# A minibinder interface with a Bacteroidota RES domain-containing protein

The starting design was a 63-residue minibinder that laid its second and fourth helices against a RES domain-containing protein from Bacteroidota. All structures and effects of sequence changes were computed by prediction rather than measured.

Target sequence: MLVYRIVKLKTRTTDLSGMGAFLSGGRWNNEGTYALYTSENPSLALLEILVHTDLTELPPRMFIITVEIDEKAKMLEIKDDELPKNWRIPENMILKEKGDQIFRENKFLGIKCRSAVMPAEYNYILNPHYPDFHKHVKVVKVEALEVDDRLMK

Starting binder sequence: MPTVEEVKAFLRANPDPRASIRHFDMMLEQGFTPAETLLFAKVYLRGGPKAEVRAVKETLRRR

Predicted starting complex, target first:
Amino acid sequence: MLVYRIVKLKTRTTDLSGMGAFLSGGRWNNEGTYALYTSENPSLALLEILVHTDLTELPPRMFIITVEIDEKAKMLEIKDDELPKNWRIPENMILKEKGDQIFRENKFLGIKCRSAVMPAEYNYILNPHYPDFHKHVKVVKVEALEVDDRLMK
Amino acid sequence: MPTVEEVKAFLRANPDPRASIRHFDMMLEQGFTPAETLLFAKVYLRGGPKAEVRAVKETLRRR
Repeated sequence: MLVYRIVKLKTRTTDLSGMGAFLSGGRWNNEGTYALYTSENPSLALLEILVHTDLTELPPRMFIITVEIDEKAKMLEIKDDELPKNWRIPENMILKEKGDQIFRENKFLGIKCRSAVMPAEYNYILNPHYPDFHKHVKVVKVEALEVDDRLMK
Repeated sequence: MPTVEEVKAFLRANPDPRASIRHFDMMLEQGFTPAETLLFAKVYLRGGPKAEVRAVKETLRRR
């Protein structure tokens, strides 16, 4: 299956390490856990960046990474009844601790979860330390994205 | 200065999912040296993931 990630620097287009989330944390991980955040659609990947970035600081060009995930890879789906009622707030510590535990147990390639920004769609948070990760997850396409000037107003 | 082979020997002697040879290869791809990667592995094994984050941030700050 195909998932999407957007990066701001061309030098990061082959980076599947999850270093950014390791350094800064994310919705599903604390600092110190490597996690690679991807989205079901390129538009969702863009939306995820737009909500976390000052629009005046967006680079004029970004890069869409198309990532292929092996059909045999085990994904853990977080079902709606497993989400706390306030799961969409920024910095939900319950989600961060849950993601850290799932990745520490290392039984799944990643987590399938609803986007807090667009709950009709899914994000896929991948564990770069999953056994044979590079056999299951690979970059298959890189495309430049010129940021529409109307987003910067 | 440790070589790549010396770092890998250390990692084999201290098996841990976070300090694996594959993780080490990913760190080299990010531009860290074998010496820096060995430091991160040792810091993680003694102080856990938050200690590793601090060591990585400090290394990047010096660049």

Helix 2 of the binder lay across target Ser17, Met19, Tyr34, Pro128 and His129, while helix 4 covered target Phe22, Leu23, Glu31 and Gly32. Each variant was made from, and compared with, the parent sequence, meaning the best design up to that point. Residues belong to the binder unless attributed to the target.

## The contact faces of helices 2 and 4

The first variant changed Arg22 to Ala and His23 to Phe. Arg22 had hydrogen-bonded to the backbone of target Pro128, while His23 had rested on target Tyr34 and His129, hydrogen-bonding to the latter. Once both substitutions were in the sequence, predicted affinity was much higher, and both were carried forward.

Ala22 only grazed target His134, but Phe23 lay against target Ser17, Tyr34, Pro128 and His129. Met26 also reached target Phe133, and Gln30 met target Asp15 and hydrogen-bonded to the backbone of target Thr14. A hydrophobic ring with a smaller neighbour may have seated the helix better, although neither substitution could be credited alone.

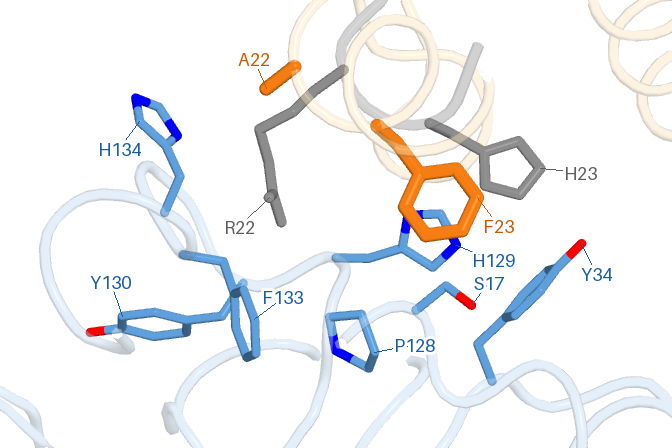
Arg22 to Ala and His23 to Phe (old side chains gray, new orange), with target Ser17, Tyr34, Pro128, His129 and His134 in blue. Only one of the repeated predictions is pictured each time, with dashes for its possible hydrogen bonds; the discussion ignores those that don't recur across predictions.

Changing Glu52 to Leu replaced a helix 4 residue that touched target Phe22 and now hydrogen-bonded to target Tyr34. Relative to the parent sequence, this sharply lowered predicted affinity. The binder could not be placed reliably, possibly because leucine offered the tyrosine hydroxyl no polar partner.

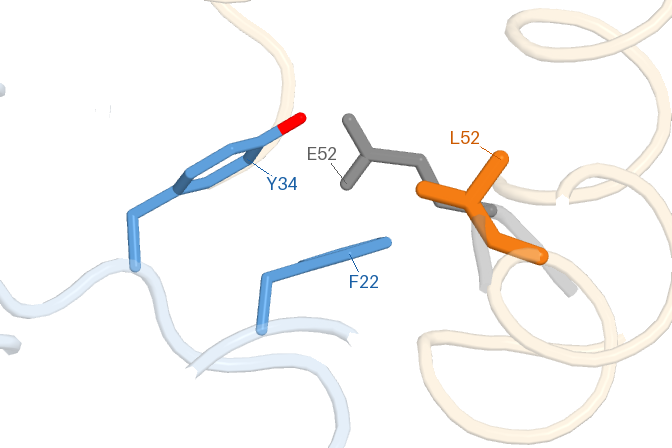
Glu52 to Leu, beside target Phe22 and Tyr34.

On helix 2, Met27 to Leu altered a contact with target Met19. The prediction was that binding went up, and Leu27 joined the parent sequence. Leucine only brushed target Ser17 and Met19, so the contacts did not explain the gain.

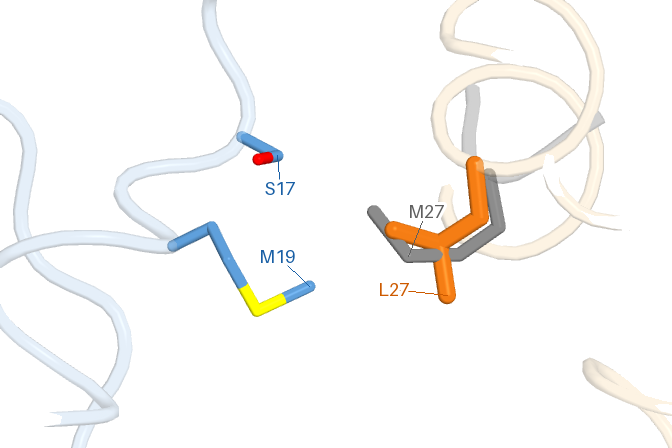
Met27 to Leu, beside target Ser17 and Met19.

Glu52 to Phe put an aromatic ring where glutamate had lain against target Phe22 and Tyr34 and hydrogen-bonded to the latter. The prediction flagged a large loss of affinity. No dependable binding mode emerged, suggesting that a nonpolar ring could not replace the carboxylate even among aromatic neighbours.

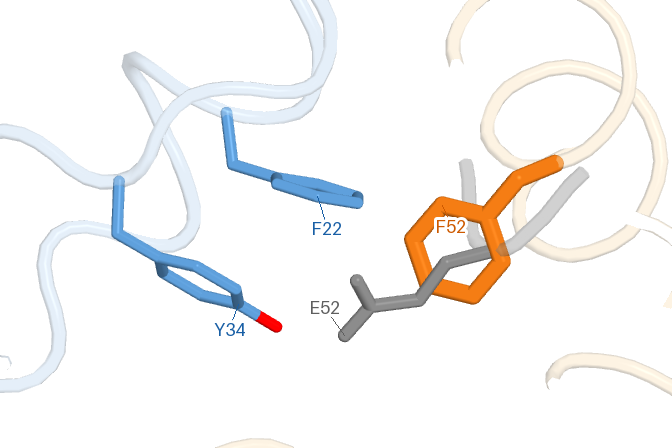
Glu52 to Phe, beside target Phe22 and Tyr34.

## The Arg18 loop and the helical contacts

Arg18 to Tyr changed a loop residue that touched target His129 and hydrogen-bonded to the backbone of target Gly32. This made for a worse predicted binder. Tyrosine kept the histidine contact but leaned on target Arg104 and bonded instead to the backbone of target Phe103 and Arg104. These bonds apparently did not compensate for the one made by the long, flexible arginine.

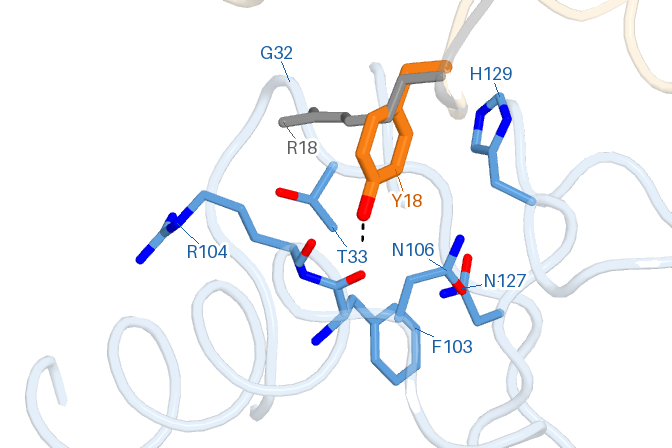
Arg18 to Tyr, with target Gly32, Phe103, Arg104 and His129.

Gln30 to His and Glu52 to Ala together replaced the hydrogen-bonding partners of the target Thr14 backbone and target Tyr34, respectively. With both in place, expected affinity was far lower. The binder's position was uncertain; losing the carboxylate may have been enough, given the earlier substitutions of Glu52.

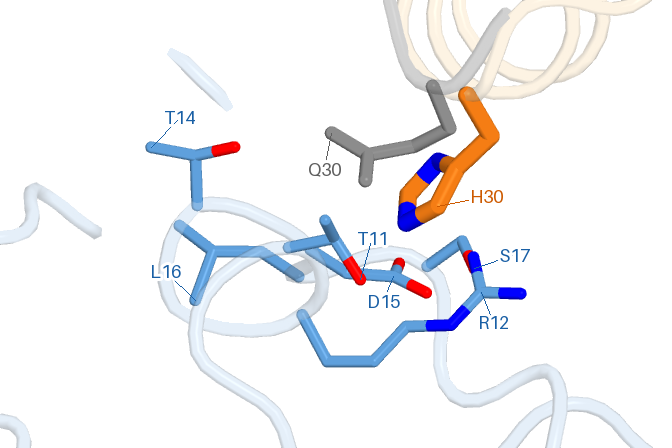
Gln30 to His, laid onto the parent pose near target Thr14 and Asp15.

On helix 4, Pro49 to Leu was paired with Val53 to Asp. Proline had rested on target Gly32, and valine on target Phe22 and Glu31. Compared with the parent sequence, the pair greatly reduced modelled affinity and gave no reliable complex. Aspartate may have been repelled by target Glu31, although its effect was not isolated.

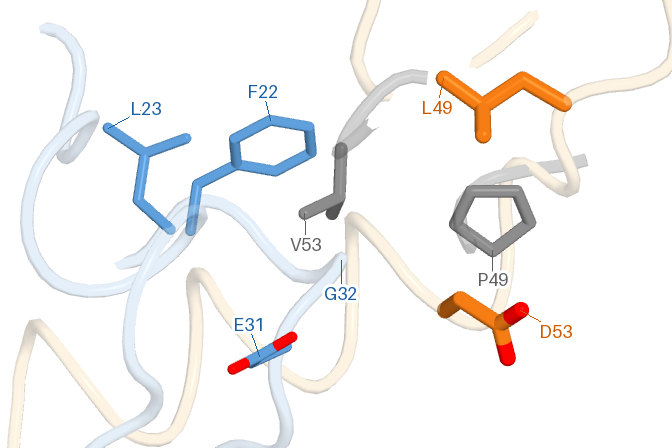
Pro49 to Leu and Val53 to Asp, laid onto the parent pose near target Phe22, Glu31 and Gly32.

## Helix 2 around target Ser17

Met26 to Gln came with Ala51 to Glu. Methionine had sat against target Leu16, Ser17 and Phe133, whereas alanine had no consistent target contact. Binding was predicted to fall steeply, and the pose was unresolved. A polar amide plausibly suited this largely hydrophobic patch poorly, but Glu51 may also have contributed.

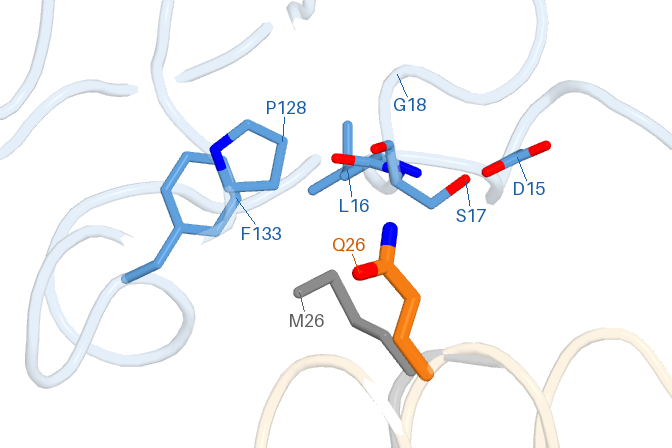
Met26 to Gln, laid onto the parent pose near target Leu16, Ser17 and Phe133.

Met26 to Phe, made alone, presented a ring to the same patch. The calculation signalled a large affinity loss. Phenylalanine kept methionine's partners, while Gln30 traded its hydrogen bond with the target Thr14 backbone for one with target Arg12. The rigid ring may have shifted the helix where flexible methionine had conformed to the surface.

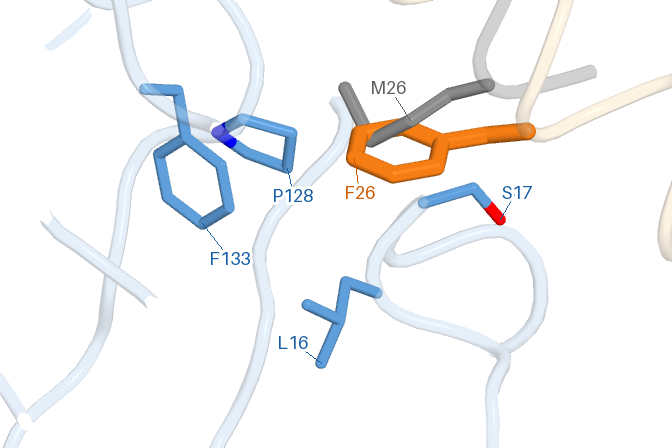
Met26 to Phe, with target Leu16, Ser17, Pro128 and Phe133.

## Contacts on either side of target Tyr34

Leu27 to Ala shortened a side chain that skimmed target Ser17 and Met19, while Glu52 to Phe again replaced the partner of target Phe22 and Tyr34. The result was a much poorer predicted binder with no well-defined placement. Glu52 to Phe had done this alone, so little could be inferred about Ala27.

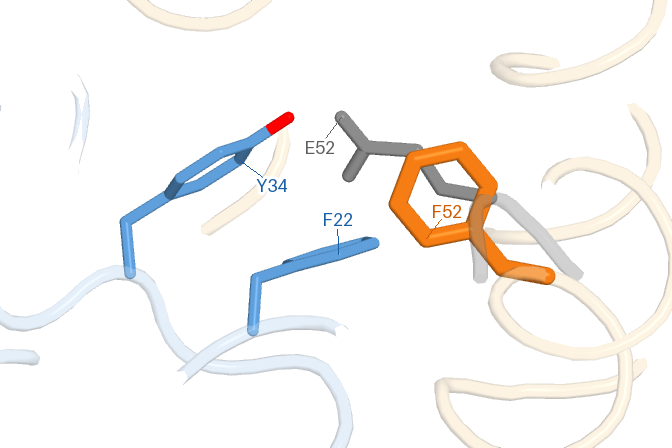
Glu52 to Phe in this paired variant, with target Phe22 and Tyr34.

Phe23 to Thr and Pro49 to Thr replaced, respectively, the ring spanning target Ser17, Tyr34, Pro128 and His129 and the contact with target Gly32. Once both threonines were present, computed affinity was far lower. No trustworthy pose was found, perhaps because a small polar residue could not cover the ring's footprint.

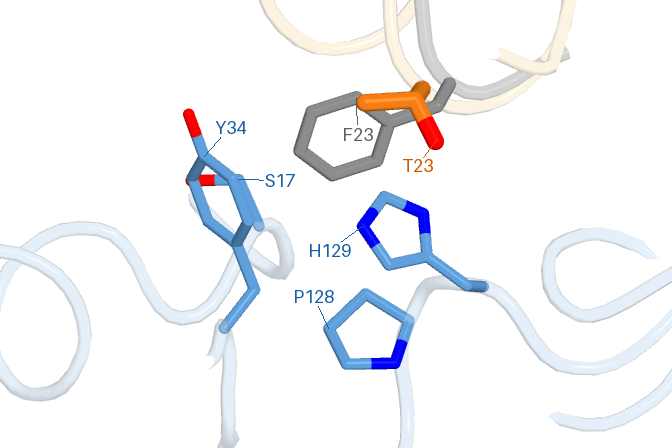
Phe23 to Thr, laid onto the parent pose near target Ser17, Tyr34, Pro128 and His129.

Phe23 to Val removed the same ring, alongside Lys57 to His. Lysine had lain along target Leu23, hydrogen-bonded to its backbone and formed a salt bridge with target Glu31. Taking the parent sequence as the baseline, the pair severely lowered predicted affinity and left the geometry in doubt. Valine may have been too small, or histidine too short and weakly charged for the salt bridge.

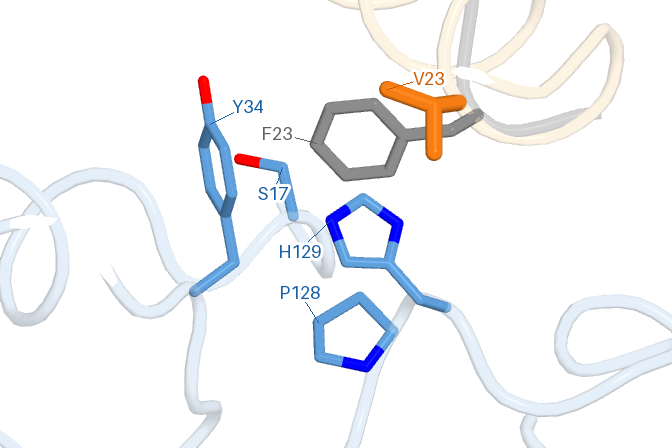
Phe23 to Val, laid onto the parent pose near target Ser17, Tyr34, Pro128 and His129.

Glu52 to Lys reversed the charge beside target Phe22 and Tyr34, and Val56 to Arg replaced a contact with target Met19, Phe22 and Leu23. The computed verdict was much weaker binding, without a settled pose. Both the missing carboxylate and the addition of positive charges to a hydrophobic surface were plausible causes.

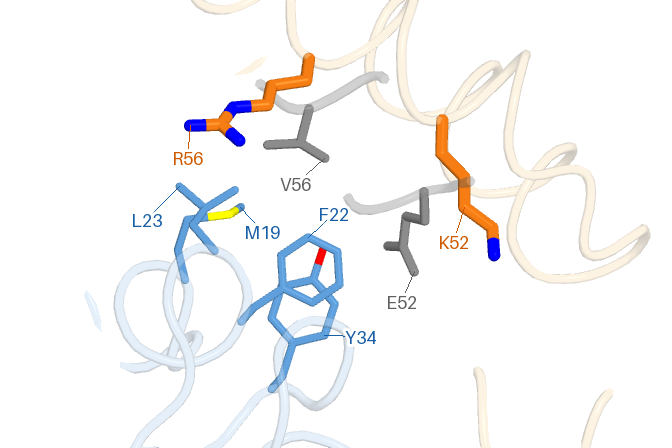
Glu52 to Lys and Val56 to Arg, laid onto the parent pose near target Met19, Phe22, Leu23 and Tyr34.

Arg18 to Glu altered the loop contact with target Gly32 and His129, while Val56 to Leu enlarged the residue on target Met19, Phe22 and Leu23. The prediction pointed to a large drop in affinity, and contacts could not be assigned securely. Glutamate's inability to donate a hydrogen bond to the backbone, or crowding by leucine, may have been responsible.

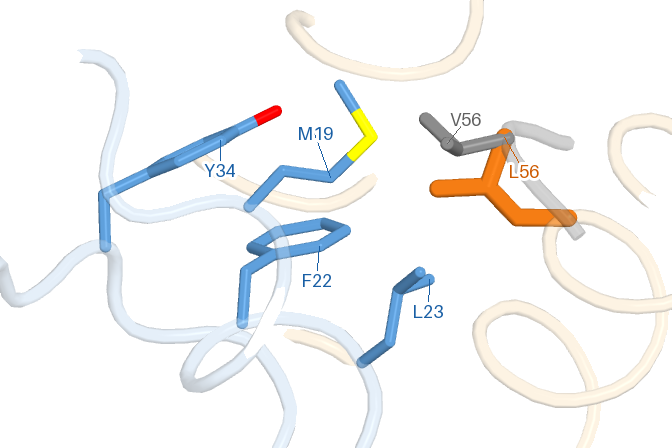
Val56 to Leu, with target Met19, Phe22, Leu23 and Tyr34.

Phe23 to Trp and Glu52 to Arg enlarged residues that both touched target Tyr34. Together they made a far worse predicted binder, whose orientation was unclear. Removing Glu52 could have accounted for this, leaving the tolerance for tryptophan unknown.

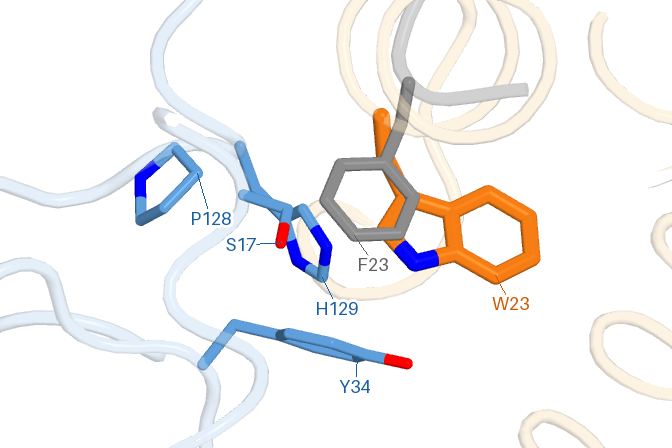
Phe23 to Trp, with target Ser17, Tyr34, Pro128 and His129.

## The surfaces around target Asp15 and Phe22

Gln30 to Tyr replaced the amide that touched target Asp15 and hydrogen-bonded to the target Thr14 backbone. With tyrosine in place, expected affinity was about unchanged, and the parent sequence was retained. Tyr30 lay against target Arg12, Asp15 and Met19 and hydrogen-bonded through its own backbone to that arginine, while Val56 lost contact with target Met19. The gains and losses may have cancelled.

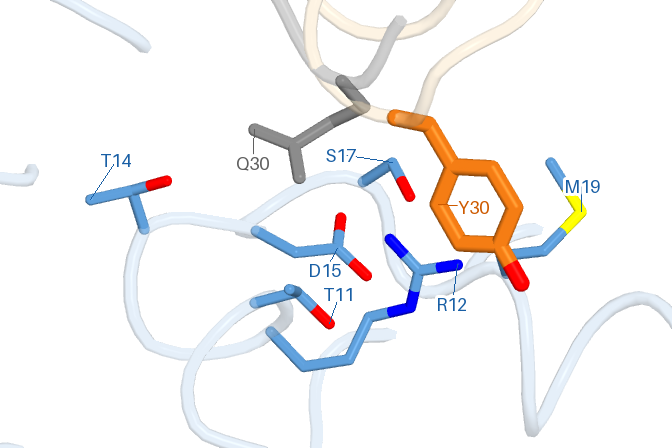
Gln30 to Tyr, with target Arg12, Thr14, Asp15 and Met19.

Glu52 to Tyr was combined with Val53 to Leu. Glutamate had contacted target Phe22 and Tyr34, and valine target Phe22 and Glu31. Relative to the parent sequence, the pair greatly lowered predicted affinity. Both positions kept their partners, including the hydrogen bond to target Tyr34, and Leu53 reached target Gly32. Leu60 also met target Leu23, but Val56 lost that contact, and Arg18 and Pro49 lost theirs with target Gly32. The added bulk probably displaced the binder, and preserving the hydrogen bond was not sufficient.

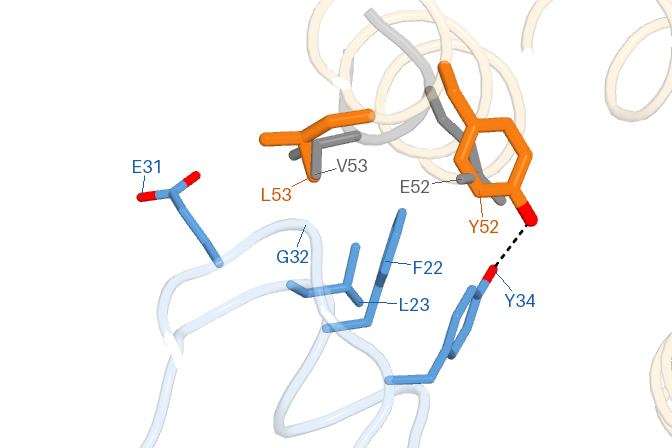
Glu52 to Tyr and Val53 to Leu, with target Phe22, Leu23, Glu31, Gly32 and Tyr34.

## The interface as a whole

The best design carried Arg22 to Ala, His23 to Phe and Met27 to Leu. It was predicted to bind far better than the starting design, with a confidently modelled interface.

Final binder sequence: MPTVEEVKAFLRANPDPRASIAFFDMLLEQGFTPAETLLFAKVYLRGGPKAEVRAVKETLRRR

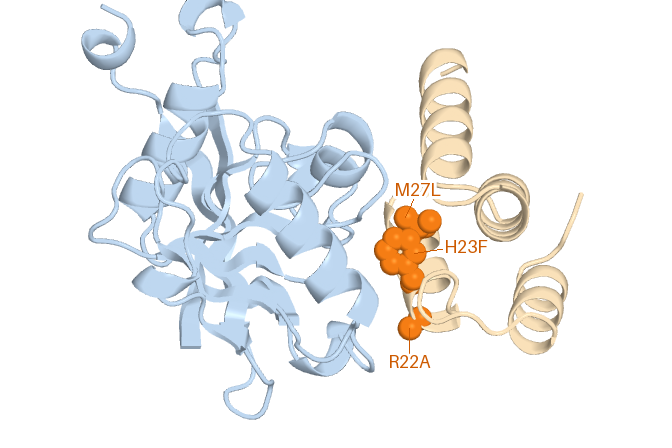
The final complex, with the target pale blue, the binder pale orange and side chains that differ from the start as orange spheres.

On helix 2, the predictions favoured phenylalanine at position 23 against target Tyr34, Pro128 and His129, accompanied by Ala22 and Leu27, and a flexible methionine at 26 against target Leu16 and Phe133. Position 30 accepted glutamine or tyrosine, while loop position 18 favoured arginine directed at the target Gly32 backbone.

On helix 4, the clearest preference was for Glu52, hydrogen-bonded to target Tyr34. Compact Pro49, Val53 and Val56, and Lys57 paired with target Glu31, also appeared worth keeping, although they were changed only in combination. The predictions argued against nonpolar residues at 52 and phenylalanine at 26 and, less directly, against shrinking position 23 or adding bulk or charge at 53 and 56.